# Supplementary Note: Sequence Variation at the Interface of a Minibinder and an ABM Domain-Containing Protein

The surface covered by the binder is mostly helical. Its helical part runs from Glu57 to Ala75 of the target and presents small or nonpolar residues (Gly58, Met61, Val64, Ala65, Ala69, Trp71) among charged and polar ones (Glu57, Lys62, Arg66, Gln68). Beside it lie a loop containing Pro82 and strand residues Arg4 and Arg83 to Ser86, which offer polar groups and positive charge. The target is an ABM domain-containing protein from Alphaproteobacteria.

Target sequence: MYVRVTTFEVEPASLDKLSEKIVKMAPIAKALPGVLDIYVAWRSDGHGVVVAAYASEGAAMKAVARLQAVWGELAGLLKSAPRTNSYESVEHIFG

The binder is a 75-residue helical minibinder. In the starting model, Phe19 and Val59 packed on the target's Met61, Phe24 on Gly58 and Met61, Ile33 on Ala65, and Tyr36 on Gln68 and Ala69. Phe54 lay against Gln68, Trp71 and Pro82, and Phe55 against Val64. Polar contacts came from Arg22, paired with Glu57, and from Gln60, bonded to Ser86.

Starting binder sequence: SLNEEELFKILEEEIKKIFEKRGFKDEEPVKEIMDYLKKLFKESPEKFKKGVEFFYSQVQVDISEVKKILDYYLN

Predicted structure:
Amino acid sequence: MYVRVTTFEVEPASLDKLSEKIVKMAPIAKALPGVLDIYVAWRSDGHGVVVAAYASEGAAMKAVARLQAVWGELAGLLKSAPRTNSYESVEHIFG
Amino acid sequence: SLNEEELFKILEEEIKKIFEKRGFKDEEPVKEIMDYLKKLFKESPEKFKKGVEFFYSQVQVDISEVKKILDYYLN
Repeated sequence: MYVRVTTFEVEPASLDKLSEKIVKMAPIAKALPGVLDIYVAWRSDGHGVVVAAYASEGAAMKAVARLQAVWGELAGLLKSAPRTNSYESVEHIFG
Repeated sequence: SLNEEELFKILEEEIKKIFEKRGFKDEEPVKEIMDYLKKLFKESPEKFKKGVEFFYSQVQVDISEVKKILDYYLN
């Protein structure tokens, strides 16, 4: 299991548009081979996080181009470049 | 241009090294990344540069050397 965590910021006034774009882009994320789960969460102040779990590092690496395109669709709403961290050691407490 | 083609060749080799170092010998992911970055370049060199920076962030590889290469070819 391999986890990628990406933090982002949007203007609070853009949160409704952010939500709409996330819903539209969800089918692309669901179709990624080896993706196990993705959570997108945000606060009313515009700070947000994406937590994506993959079956392996290989699956996460194969997904990079398609996720980069998804982030490209969101770029107009972001206050700054998102920051990504990856984790090779993962415990799935409810699995 | 010839400078553009040289830049893409260098970048593809650097990205290929990242995948190979992690044990991934399949070249298709490297080709997919390069196709996307080339598409960004057609839109603008600035979008291409930001696309490369985001790729390195996603894979958590230090970009310092590649950024010097980008600056040389895009300035």

No binding measurements support the outcomes below; they and the structures alike are computed. Each variant was compared with the parent sequence, meaning the best design up to that point.

## 1. Phenylalanine 54 to tyrosine-free polar side chain: glutamineThe replacement of phenylalanine 54 to glutamine, in binder helix 3, was predicted to be harmless, leaving affinity essentially unchanged. The parent sequence was kept. Phe54 had packed on the target's Gln68, Trp71 and Pro82, whereas Gln54 could not be placed with confidence. The lost aromatic packing would suggest a penalty, so the contacts do not explain the neutral result.

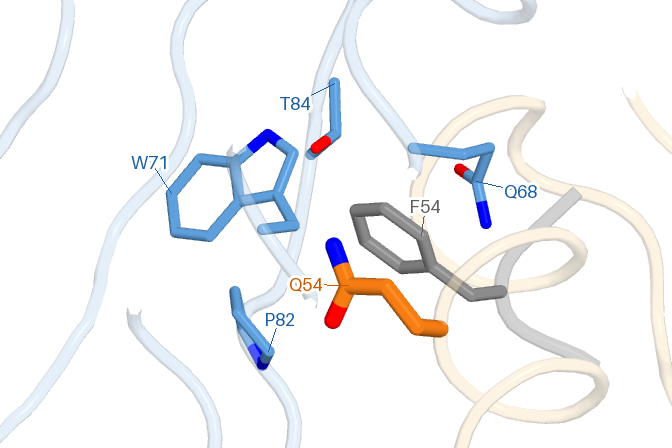
Close-up of phenylalanine 54 to glutamine, with the old side chain in gray, the new one in orange and the target's Gln68, Trp71, Pro82 and Thr84 in blue. Throughout, dashed lines are the polar contacts of just the one model drawn; the description keeps to bonds found in a majority of the models.

## 2. Isoleucine 33 to tyrosine, phenylalanine 55 to arginine, glutamine 58 to isoleucine

This variant combined isoleucine 33 to tyrosine in helix 2 with phenylalanine 55 to arginine and glutamine 58 to isoleucine in helix 3. Together they were predicted to diminish binding, and the parent sequence stayed in place. Ile33 had packed on the target's Ala65 and Phe55 on Val64, while Gln58 made only light contact near Arg4, Val64 and Thr84. None of the new side chains had a reliable modelled position. Placing a charged arginine where Phe55 met a nonpolar valine may have contributed, but the three effects cannot be separated.

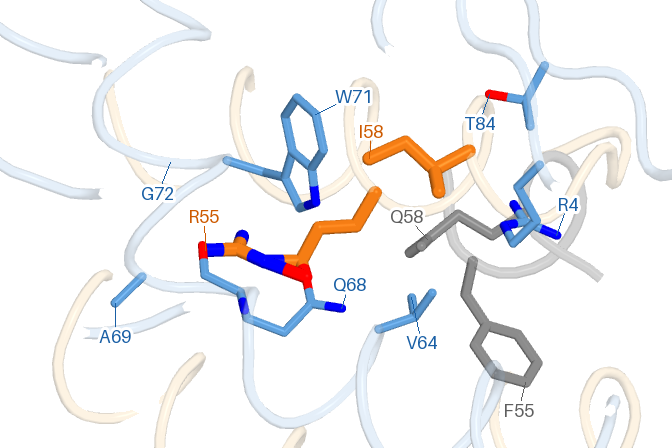
Close-up of glutamine 58 to isoleucine and phenylalanine 55 to arginine, with the target's Arg4, Val64, Gln68, Ala69, Trp71, Gly72 and Thr84.

## 3. Phenylalanine 55 to histidine

Predicted affinity fell when phenylalanine 55 was replaced by histidine, and the variant was not carried forward. In the parent sequence, Phe55 packed on the target's Val64; the position of His55 was uncertain. Histidine is also aromatic but smaller and more polar, which probably suits a nonpolar valine less well. Here the replacement stood alone, so the predicted loss belongs to this position.

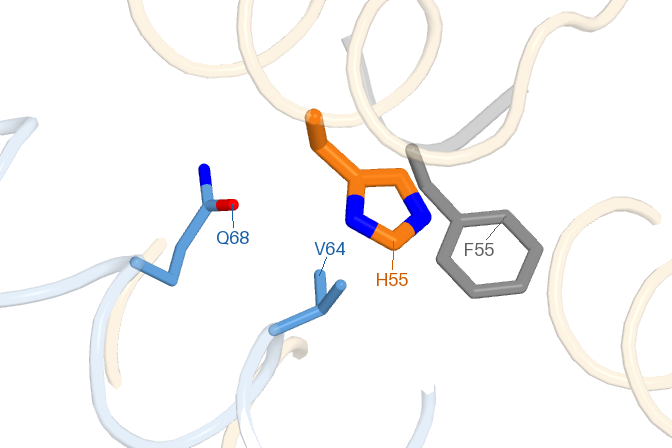
Close-up of phenylalanine 55 to histidine, with the target's Val64 and Gln68.

## 4. Glutamine 60 to glutamate

The replacement of glutamine 60 to glutamate, in the loop after helix 3, was predicted to bind better and became the new parent sequence. Gln60 had packed on the target's Asn85 and Ser86 and hydrogen-bonded to both the backbone and side chain of Ser86. Glu60 kept those hydrogen bonds and the packing on Asn85. What it added was a negative charge close to the target's Arg4, a plausible source of the gain. Elsewhere, Glu32 now packed on Arg66, and Gln58 hydrogen-bonded to Thr84.

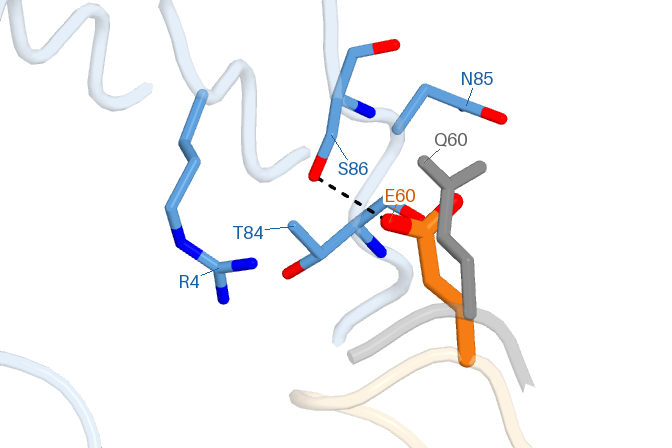
Close-up of glutamine 60 to glutamate, with the target's Arg4, Thr84, Asn85 and Ser86.

## 5. Glutamine 58 to asparagine

For glutamine 58 to asparagine, the predicted effect was negative, and the parent sequence was retained. The side chain of Gln58 had hydrogen-bonded to the target's Arg4 and Thr84, while its backbone also bonded to Arg4. Asn58 kept the backbone bond and the one to Thr84, and packed on Val64, but its side chain no longer bonded to Arg4. Asparagine carries the same amide on a shorter chain, so reduced reach is the likely reason.

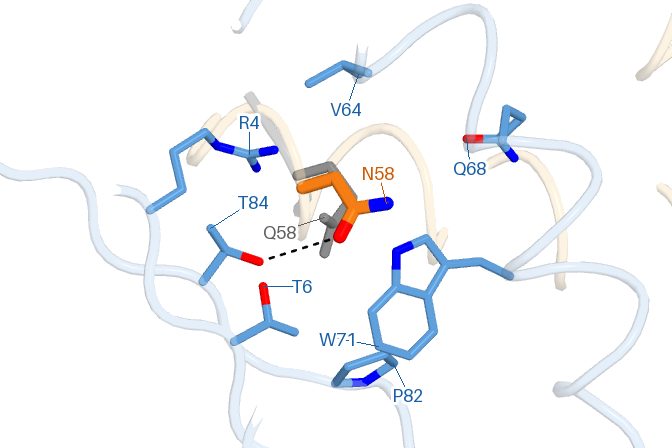
Close-up of glutamine 58 to asparagine, with the target's Arg4, Thr6, Val64, Gln68, Trp71, Pro82 and Thr84.

## 6. Glutamate 60 to asparagine

Glutamate 60 to asparagine was predicted to be harmful, so Glu60 remained in the parent sequence. Glu60 had packed on the target's Asn85 and hydrogen-bonded to the backbone and side chain of Ser86. Asn60 lost both bonds and made only slight contact with Thr84 and Asn85. The new side chain is shorter and uncharged; either difference, or both, could account for the predicted loss.

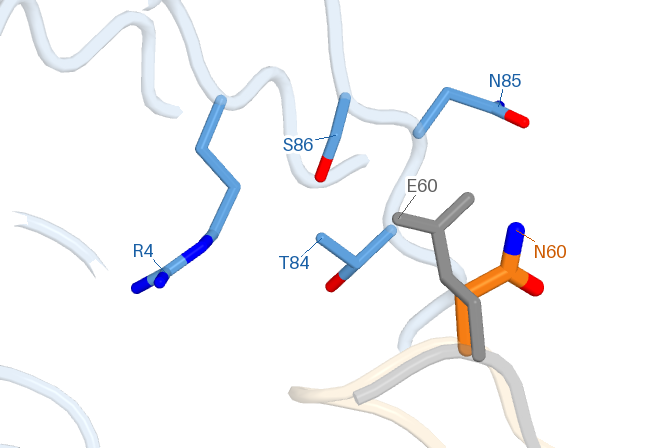
Close-up of glutamate 60 to asparagine, with the target's Arg4, Thr84, Asn85 and Ser86.

## 7. Phenylalanine 19 to leucine

The variant with phenylalanine 19 replaced by leucine, in helix 1, was predicted to bind worse and was set aside. Phe19 packed on the target's Met61, a large and flexible nonpolar residue. Leu19 is nonpolar too, but it lacks the aromatic ring and had no dependable placement in the model. The likeliest reading is that the broad face of a ring covers Met61 better than a smaller branched chain.

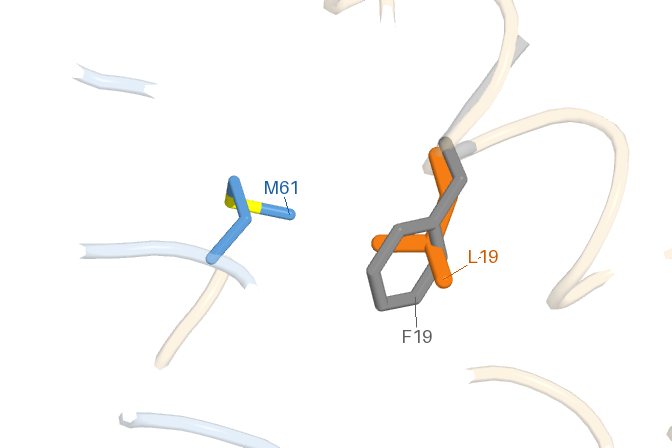
Close-up of phenylalanine 19 to leucine beside the target's Met61, with the variant laid onto the earlier design's pose.

## 8. Glutamate 32 to asparagine, tyrosine 36 to phenylalanine

Two helix 2 replacements, glutamate 32 to asparagine and tyrosine 36 to phenylalanine, were together predicted to diminish binding. The parent sequence was unchanged. Glu32 had packed on the target's Arg66 and formed a salt bridge with it, and Tyr36 had packed on Gln68 and Ala69. Neither new side chain was positioned with confidence. Asparagine cannot offer the negative charge that paired with Arg66, a probable part of the loss, though the pair does not show what each replacement contributed.

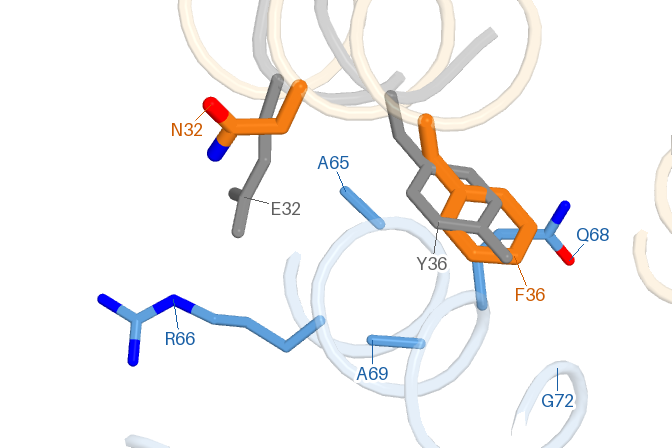
Close-up of tyrosine 36 to phenylalanine and glutamate 32 to asparagine, with the target's Ala65, Arg66, Gln68, Ala69 and Gly72.

## 9. Phenylalanine 19 to tyrosine, phenylalanine 54 to isoleucine

Phenylalanine 19 to tyrosine and phenylalanine 54 to isoleucine, made together, were predicted to boost binding by a large margin, and both entered the parent sequence. Tyr19 still packed on the target's Met61 and added a hydrogen bond to its backbone. Ile54 kept the packing on Trp71 and Pro82 but gave up Gln68, which Phe55 now packed against. Lys50 also packed on Ala75, and Gln58 on Trp71. Tyrosine's hydroxyl, which keeps the ring while adding a polar group, may explain part of the gain; the share due to Ile54 is unknown.

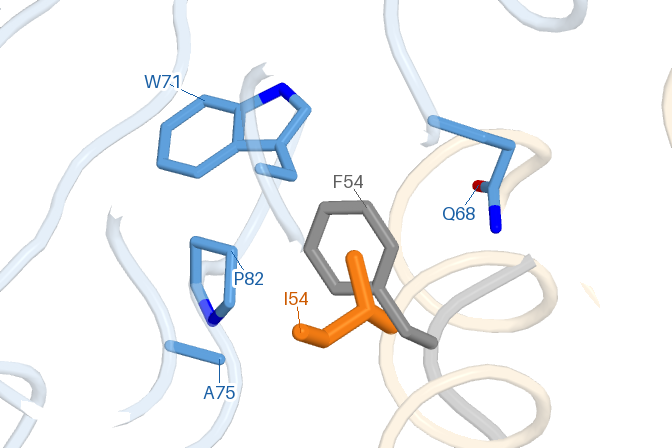
Close-up of phenylalanine 54 to isoleucine, with the target's Gln68, Trp71, Ala75 and Pro82.

## 10. Phenylalanine 24 to valine, isoleucine 33 to valine, serine 57 to glycine

This variant joined phenylalanine 24 to valine, isoleucine 33 to valine and serine 57 to glycine. Predicted affinity rose, and all three replacements passed into the parent sequence. Val24 packed on the target's Gly58 and Lys62, as Phe24 had. Val33 held its place on Ala65 and reached Gln68. Gly57, having no side chain, lost Ser57's hydrogen bond to the backbone of Pro82 and only grazed Thr84. The smaller side chains may have let the surfaces settle more closely, but the result cannot be assigned to any one of them.

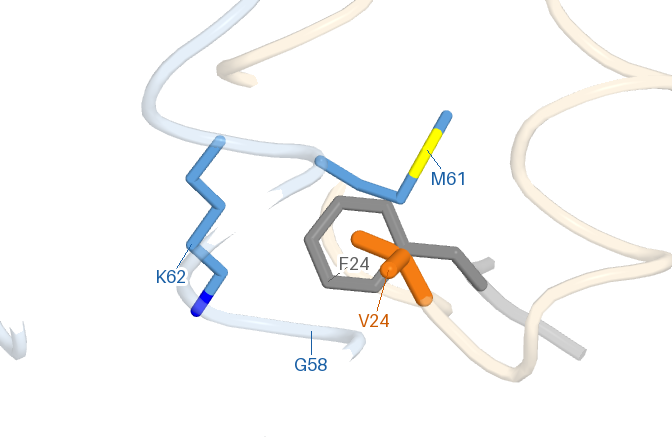
Close-up of phenylalanine 24 to valine, with the target's Gly58, Met61 and Lys62.

## 11. Glutamate 12 to lysine

Reversing a charge in helix 1, glutamate 12 to lysine, was predicted to be harmless: affinity was about the same, and the parent sequence was kept. Neither Glu12 nor Lys12 made a steady contact with the target. Distance from the interface is the simple explanation for why even a change of charge mattered so little here.

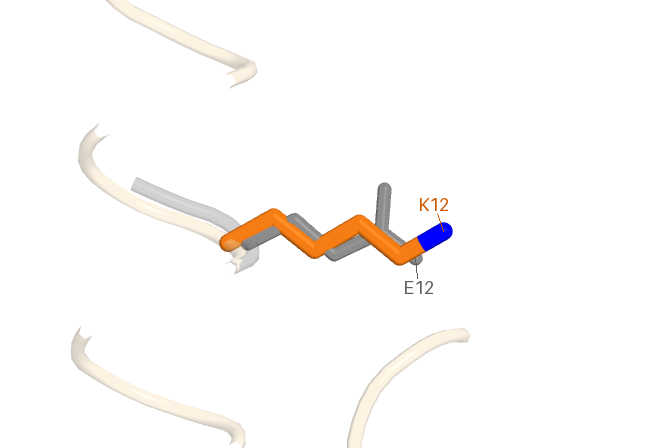
Close-up of glutamate 12 to lysine, where no target residue is close enough to be drawn.

## 12. Leucine 37 to tryptophan

Leucine 37 to tryptophan, in helix 2, left predicted affinity about level, and the parent sequence did not change. Leu37 had only brushed the target's Gln68, whereas Trp37 hydrogen-bonded to it. At the same time, Glu32 lost its packing on Ala65 and Arg66. The new contact and the lost ones may have offset each other.

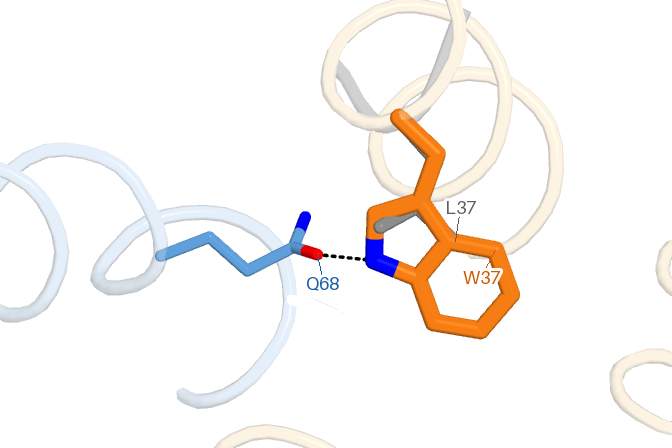
Close-up of leucine 37 to tryptophan, with the target's Gln68.

## 13. Glutamate 60 to arginine

With glutamate 60 replaced by arginine, predicted affinity fell sharply, and the variant was rejected. In the current parent sequence, Glu60 formed a salt bridge with the target's Arg4, packed on Thr84, Asn85 and Ser86, and hydrogen-bonded to the backbone and side chain of Ser86. Arg60 instead bonded to the backbone of Thr84 and to Asn85. Those new bonds did not make up for the change, probably because a positive charge now faced the target's own arginine.

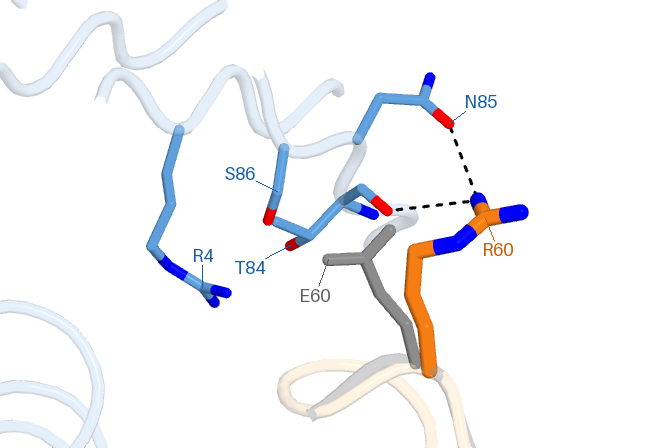
Close-up of glutamate 60 to arginine, with the target's Arg4, Thr84, Asn85 and Ser86.

## 14. Glutamate 32 to aspartate

The predicted effect of glutamate 32 to aspartate was negative, and Glu32 was retained. Glu32 packed on the target's Ala65 and Arg66 and formed a salt bridge with Arg66. Asp32 preserved the salt bridge but lost the packing. Since the charge is the same, the shorter side chain is the likely cause: charge alone did not satisfy this position.

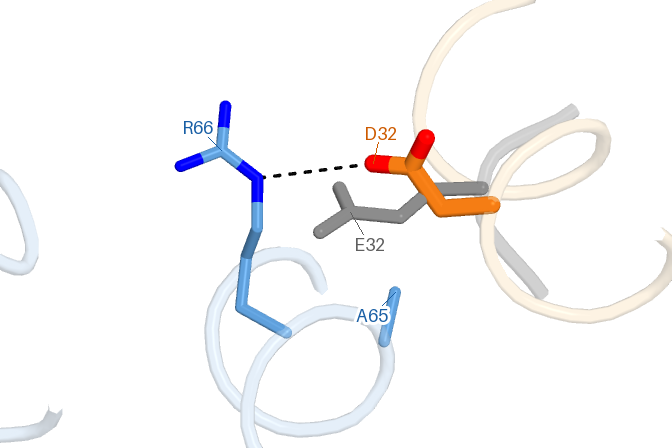
Close-up of glutamate 32 to aspartate, with the target's Ala65 and Arg66.

## 15. Glutamate 60 to glycine

Replacing glutamate 60 with glycine was predicted to weaken binding, and the parent sequence stood. The salt bridge to the target's Arg4, the hydrogen bonds to Ser86 and the packing on the neighboring strand residues all disappeared, leaving Gly60 without a steady contact. Nearby, Gln58 gained a hydrogen bond to Trp71 but lost its packing on Val64. Removing the entire side chain, charge included, fits the predicted loss.

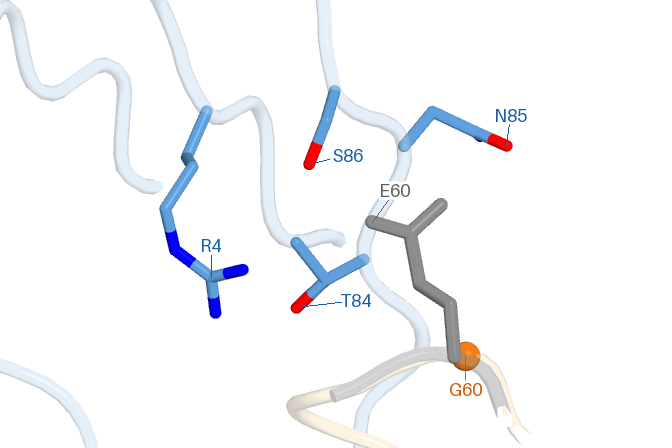
Close-up of glutamate 60 to glycine, with the target's Arg4, Thr84, Asn85 and Ser86.

## 16. Glutamate 60 to tyrosine

Glutamate 60 to tyrosine was predicted to be strongly harmful and was not carried forward. Tyr60 packed on the target's Arg83, but the contacts of Glu60 with Arg4, Thr84, Asn85 and Ser86 were gone. Gly57 gained a backbone-to-backbone hydrogen bond with Thr84, and Gln58 exchanged packing on Val64 for a hydrogen bond to Trp71. A bulky, uncharged ring seems a poor substitute for a compact acid at this site.

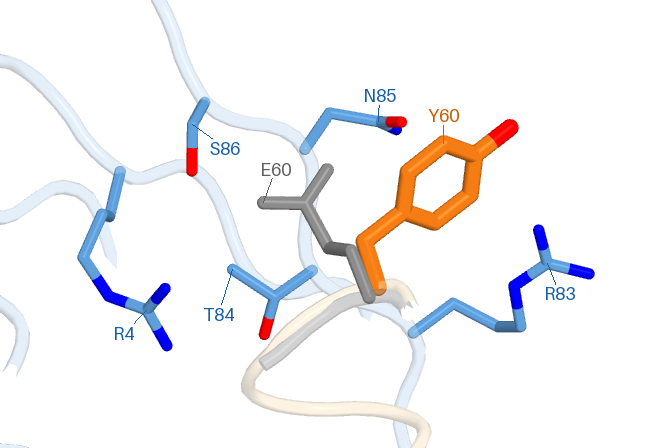
Close-up of glutamate 60 to tyrosine, with the target's Arg4, Arg83, Thr84, Asn85 and Ser86.

## 17. Glutamate 60 to alanine

The alanine replacement at glutamate 60 was predicted to bind worse, so the parent sequence again kept its acid. Ala60 only skimmed the target's Thr84, losing the salt bridge to Arg4 and the hydrogen bonds to Ser86. Gln58 again bonded to Trp71 and gave up its packing on Val64. A small methyl group can supply neither the charge nor the hydrogen bonding of glutamate, which is the probable reason.

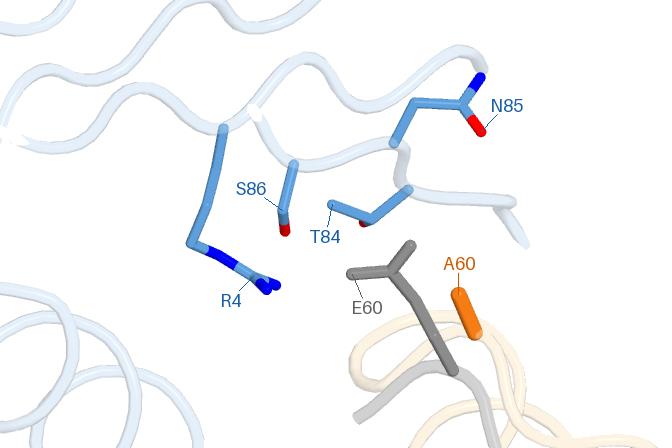
Close-up of glutamate 60 to alanine, with the target's Arg4, Thr84, Asn85 and Ser86.

## 18. Methionine 34 to isoleucine, leucine 37 to tryptophan, serine 64 to lysine

Methionine 34 to isoleucine, leucine 37 to tryptophan and serine 64 to lysine were tested as a set. The set was predicted to be helpful and became the parent sequence. None of the new side chains touched the target steadily. The changes appeared elsewhere: Phe55 packed on Gln68, Gly57 formed a backbone hydrogen bond with Thr84, and Gln58 bonded to Gln68 while losing its bond to Arg4 and its packing on Val64. Val33 also left Gln68. An indirect effect through the binder's own packing is possible, but the contacts do not settle the cause.

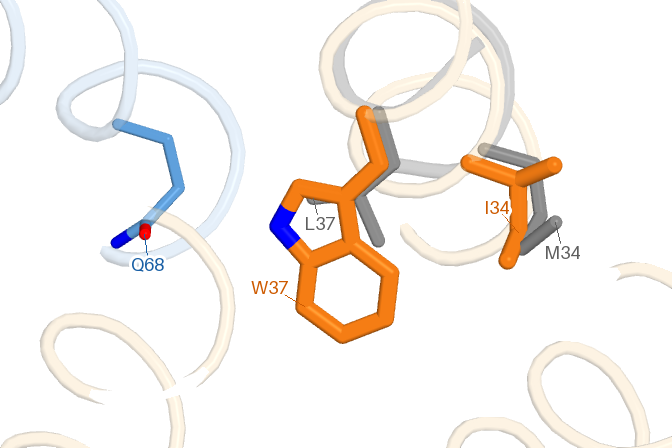
Close-up of leucine 37 to tryptophan and methionine 34 to isoleucine, with the target's Gln68.

## 19. Lysine 50 to tyrosine, isoleucine 54 to valine, phenylalanine 55 to serine

Three helix 3 replacements, lysine 50 to tyrosine, isoleucine 54 to valine and phenylalanine 55 to serine, were together predicted to cut affinity severely. The parent sequence was kept. Lys50 had packed on the target's Ala75 and hydrogen-bonded to its backbone, Ile54 had packed on Trp71 and Pro82, and Phe55 on Val64 and Gln68. No new side chain had a trustworthy position. Serine is small and polar where Phe55 had supplied a large nonpolar surface, a likely contributor, although the shares remain unresolved.

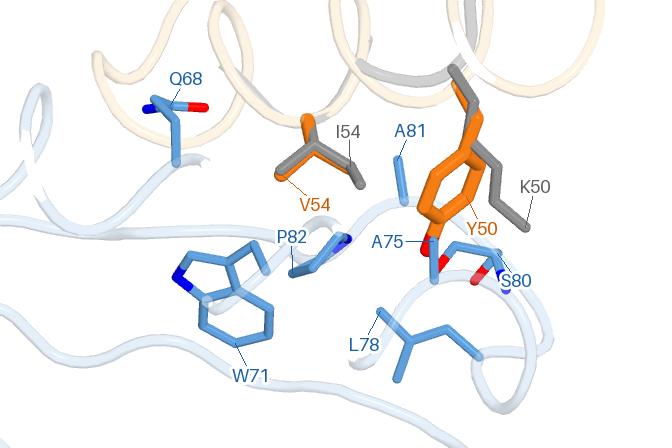
Close-up of lysine 50 to tyrosine and isoleucine 54 to valine, with the target's Gln68, Trp71, Ala75, Leu78, Ser80, Ala81 and Pro82.

## The overall best design

The best design was the parent sequence established by the isoleucine 34, tryptophan 37 and lysine 64 set. It also carried Tyr19, Val24, Val33, Ile54, Gly57 and Glu60, and was predicted to bind far better than the starting design.

Final binder sequence: SLNEEELFKILEEEIKKIYEKRGVKDEEPVKEVIDYWKKLFKESPEKFKKGVEIFYGQVEVDIKEVKKILDYYLN

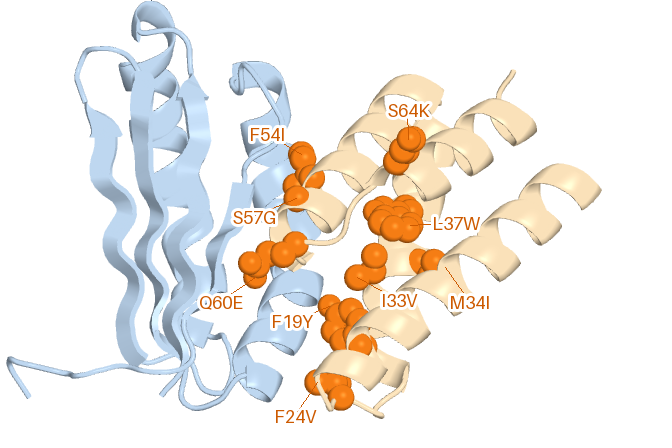
The whole final complex, with the target in pale blue, the binder in pale orange and the side chains that differ from the start shown as orange spheres.

## What this target wants from a binder

The predictions most clearly favored glutamate at position 60, beside the target's Arg4 and Ser86. Glutamine was second to it, while asparagine, glycine and alanine were worse, and arginine and tyrosine far worse. Positive charge and bulky rings are best avoided there. Glutamate was also favored at position 32, where it meets Arg66 and Ala65: aspartate kept the charge but still lost predicted affinity.

Over Met61, position 19 favored an aromatic side chain. Leucine was worse, and tyrosine appeared in a much better variant, though alongside isoleucine 54. Position 55 favored phenylalanine against Val64 and Gln68; histidine alone was worse, and arginine and serine occurred only in poorer combinations. Position 58 favored glutamine over the shorter asparagine.

Other lessons are less certain. Position 54 tolerated glutamine, and isoleucine, packed on Trp71 and Pro82, arrived with a large gain that it shared with tyrosine 19. Valine at 24 and 33 and glycine at 57 were favored only as a group. Lys50 and Tyr36 contacted the target in the final model, but their replacements were never tested alone. Away from the interface, position 12 accepted a reversal of charge, and tryptophan 37 was neutral alone yet part of a helpful set.

Overall, the predictions favor a binder that sets aromatic and other nonpolar side chains against the helical surface, and full-length acids near Arg4 and Arg66.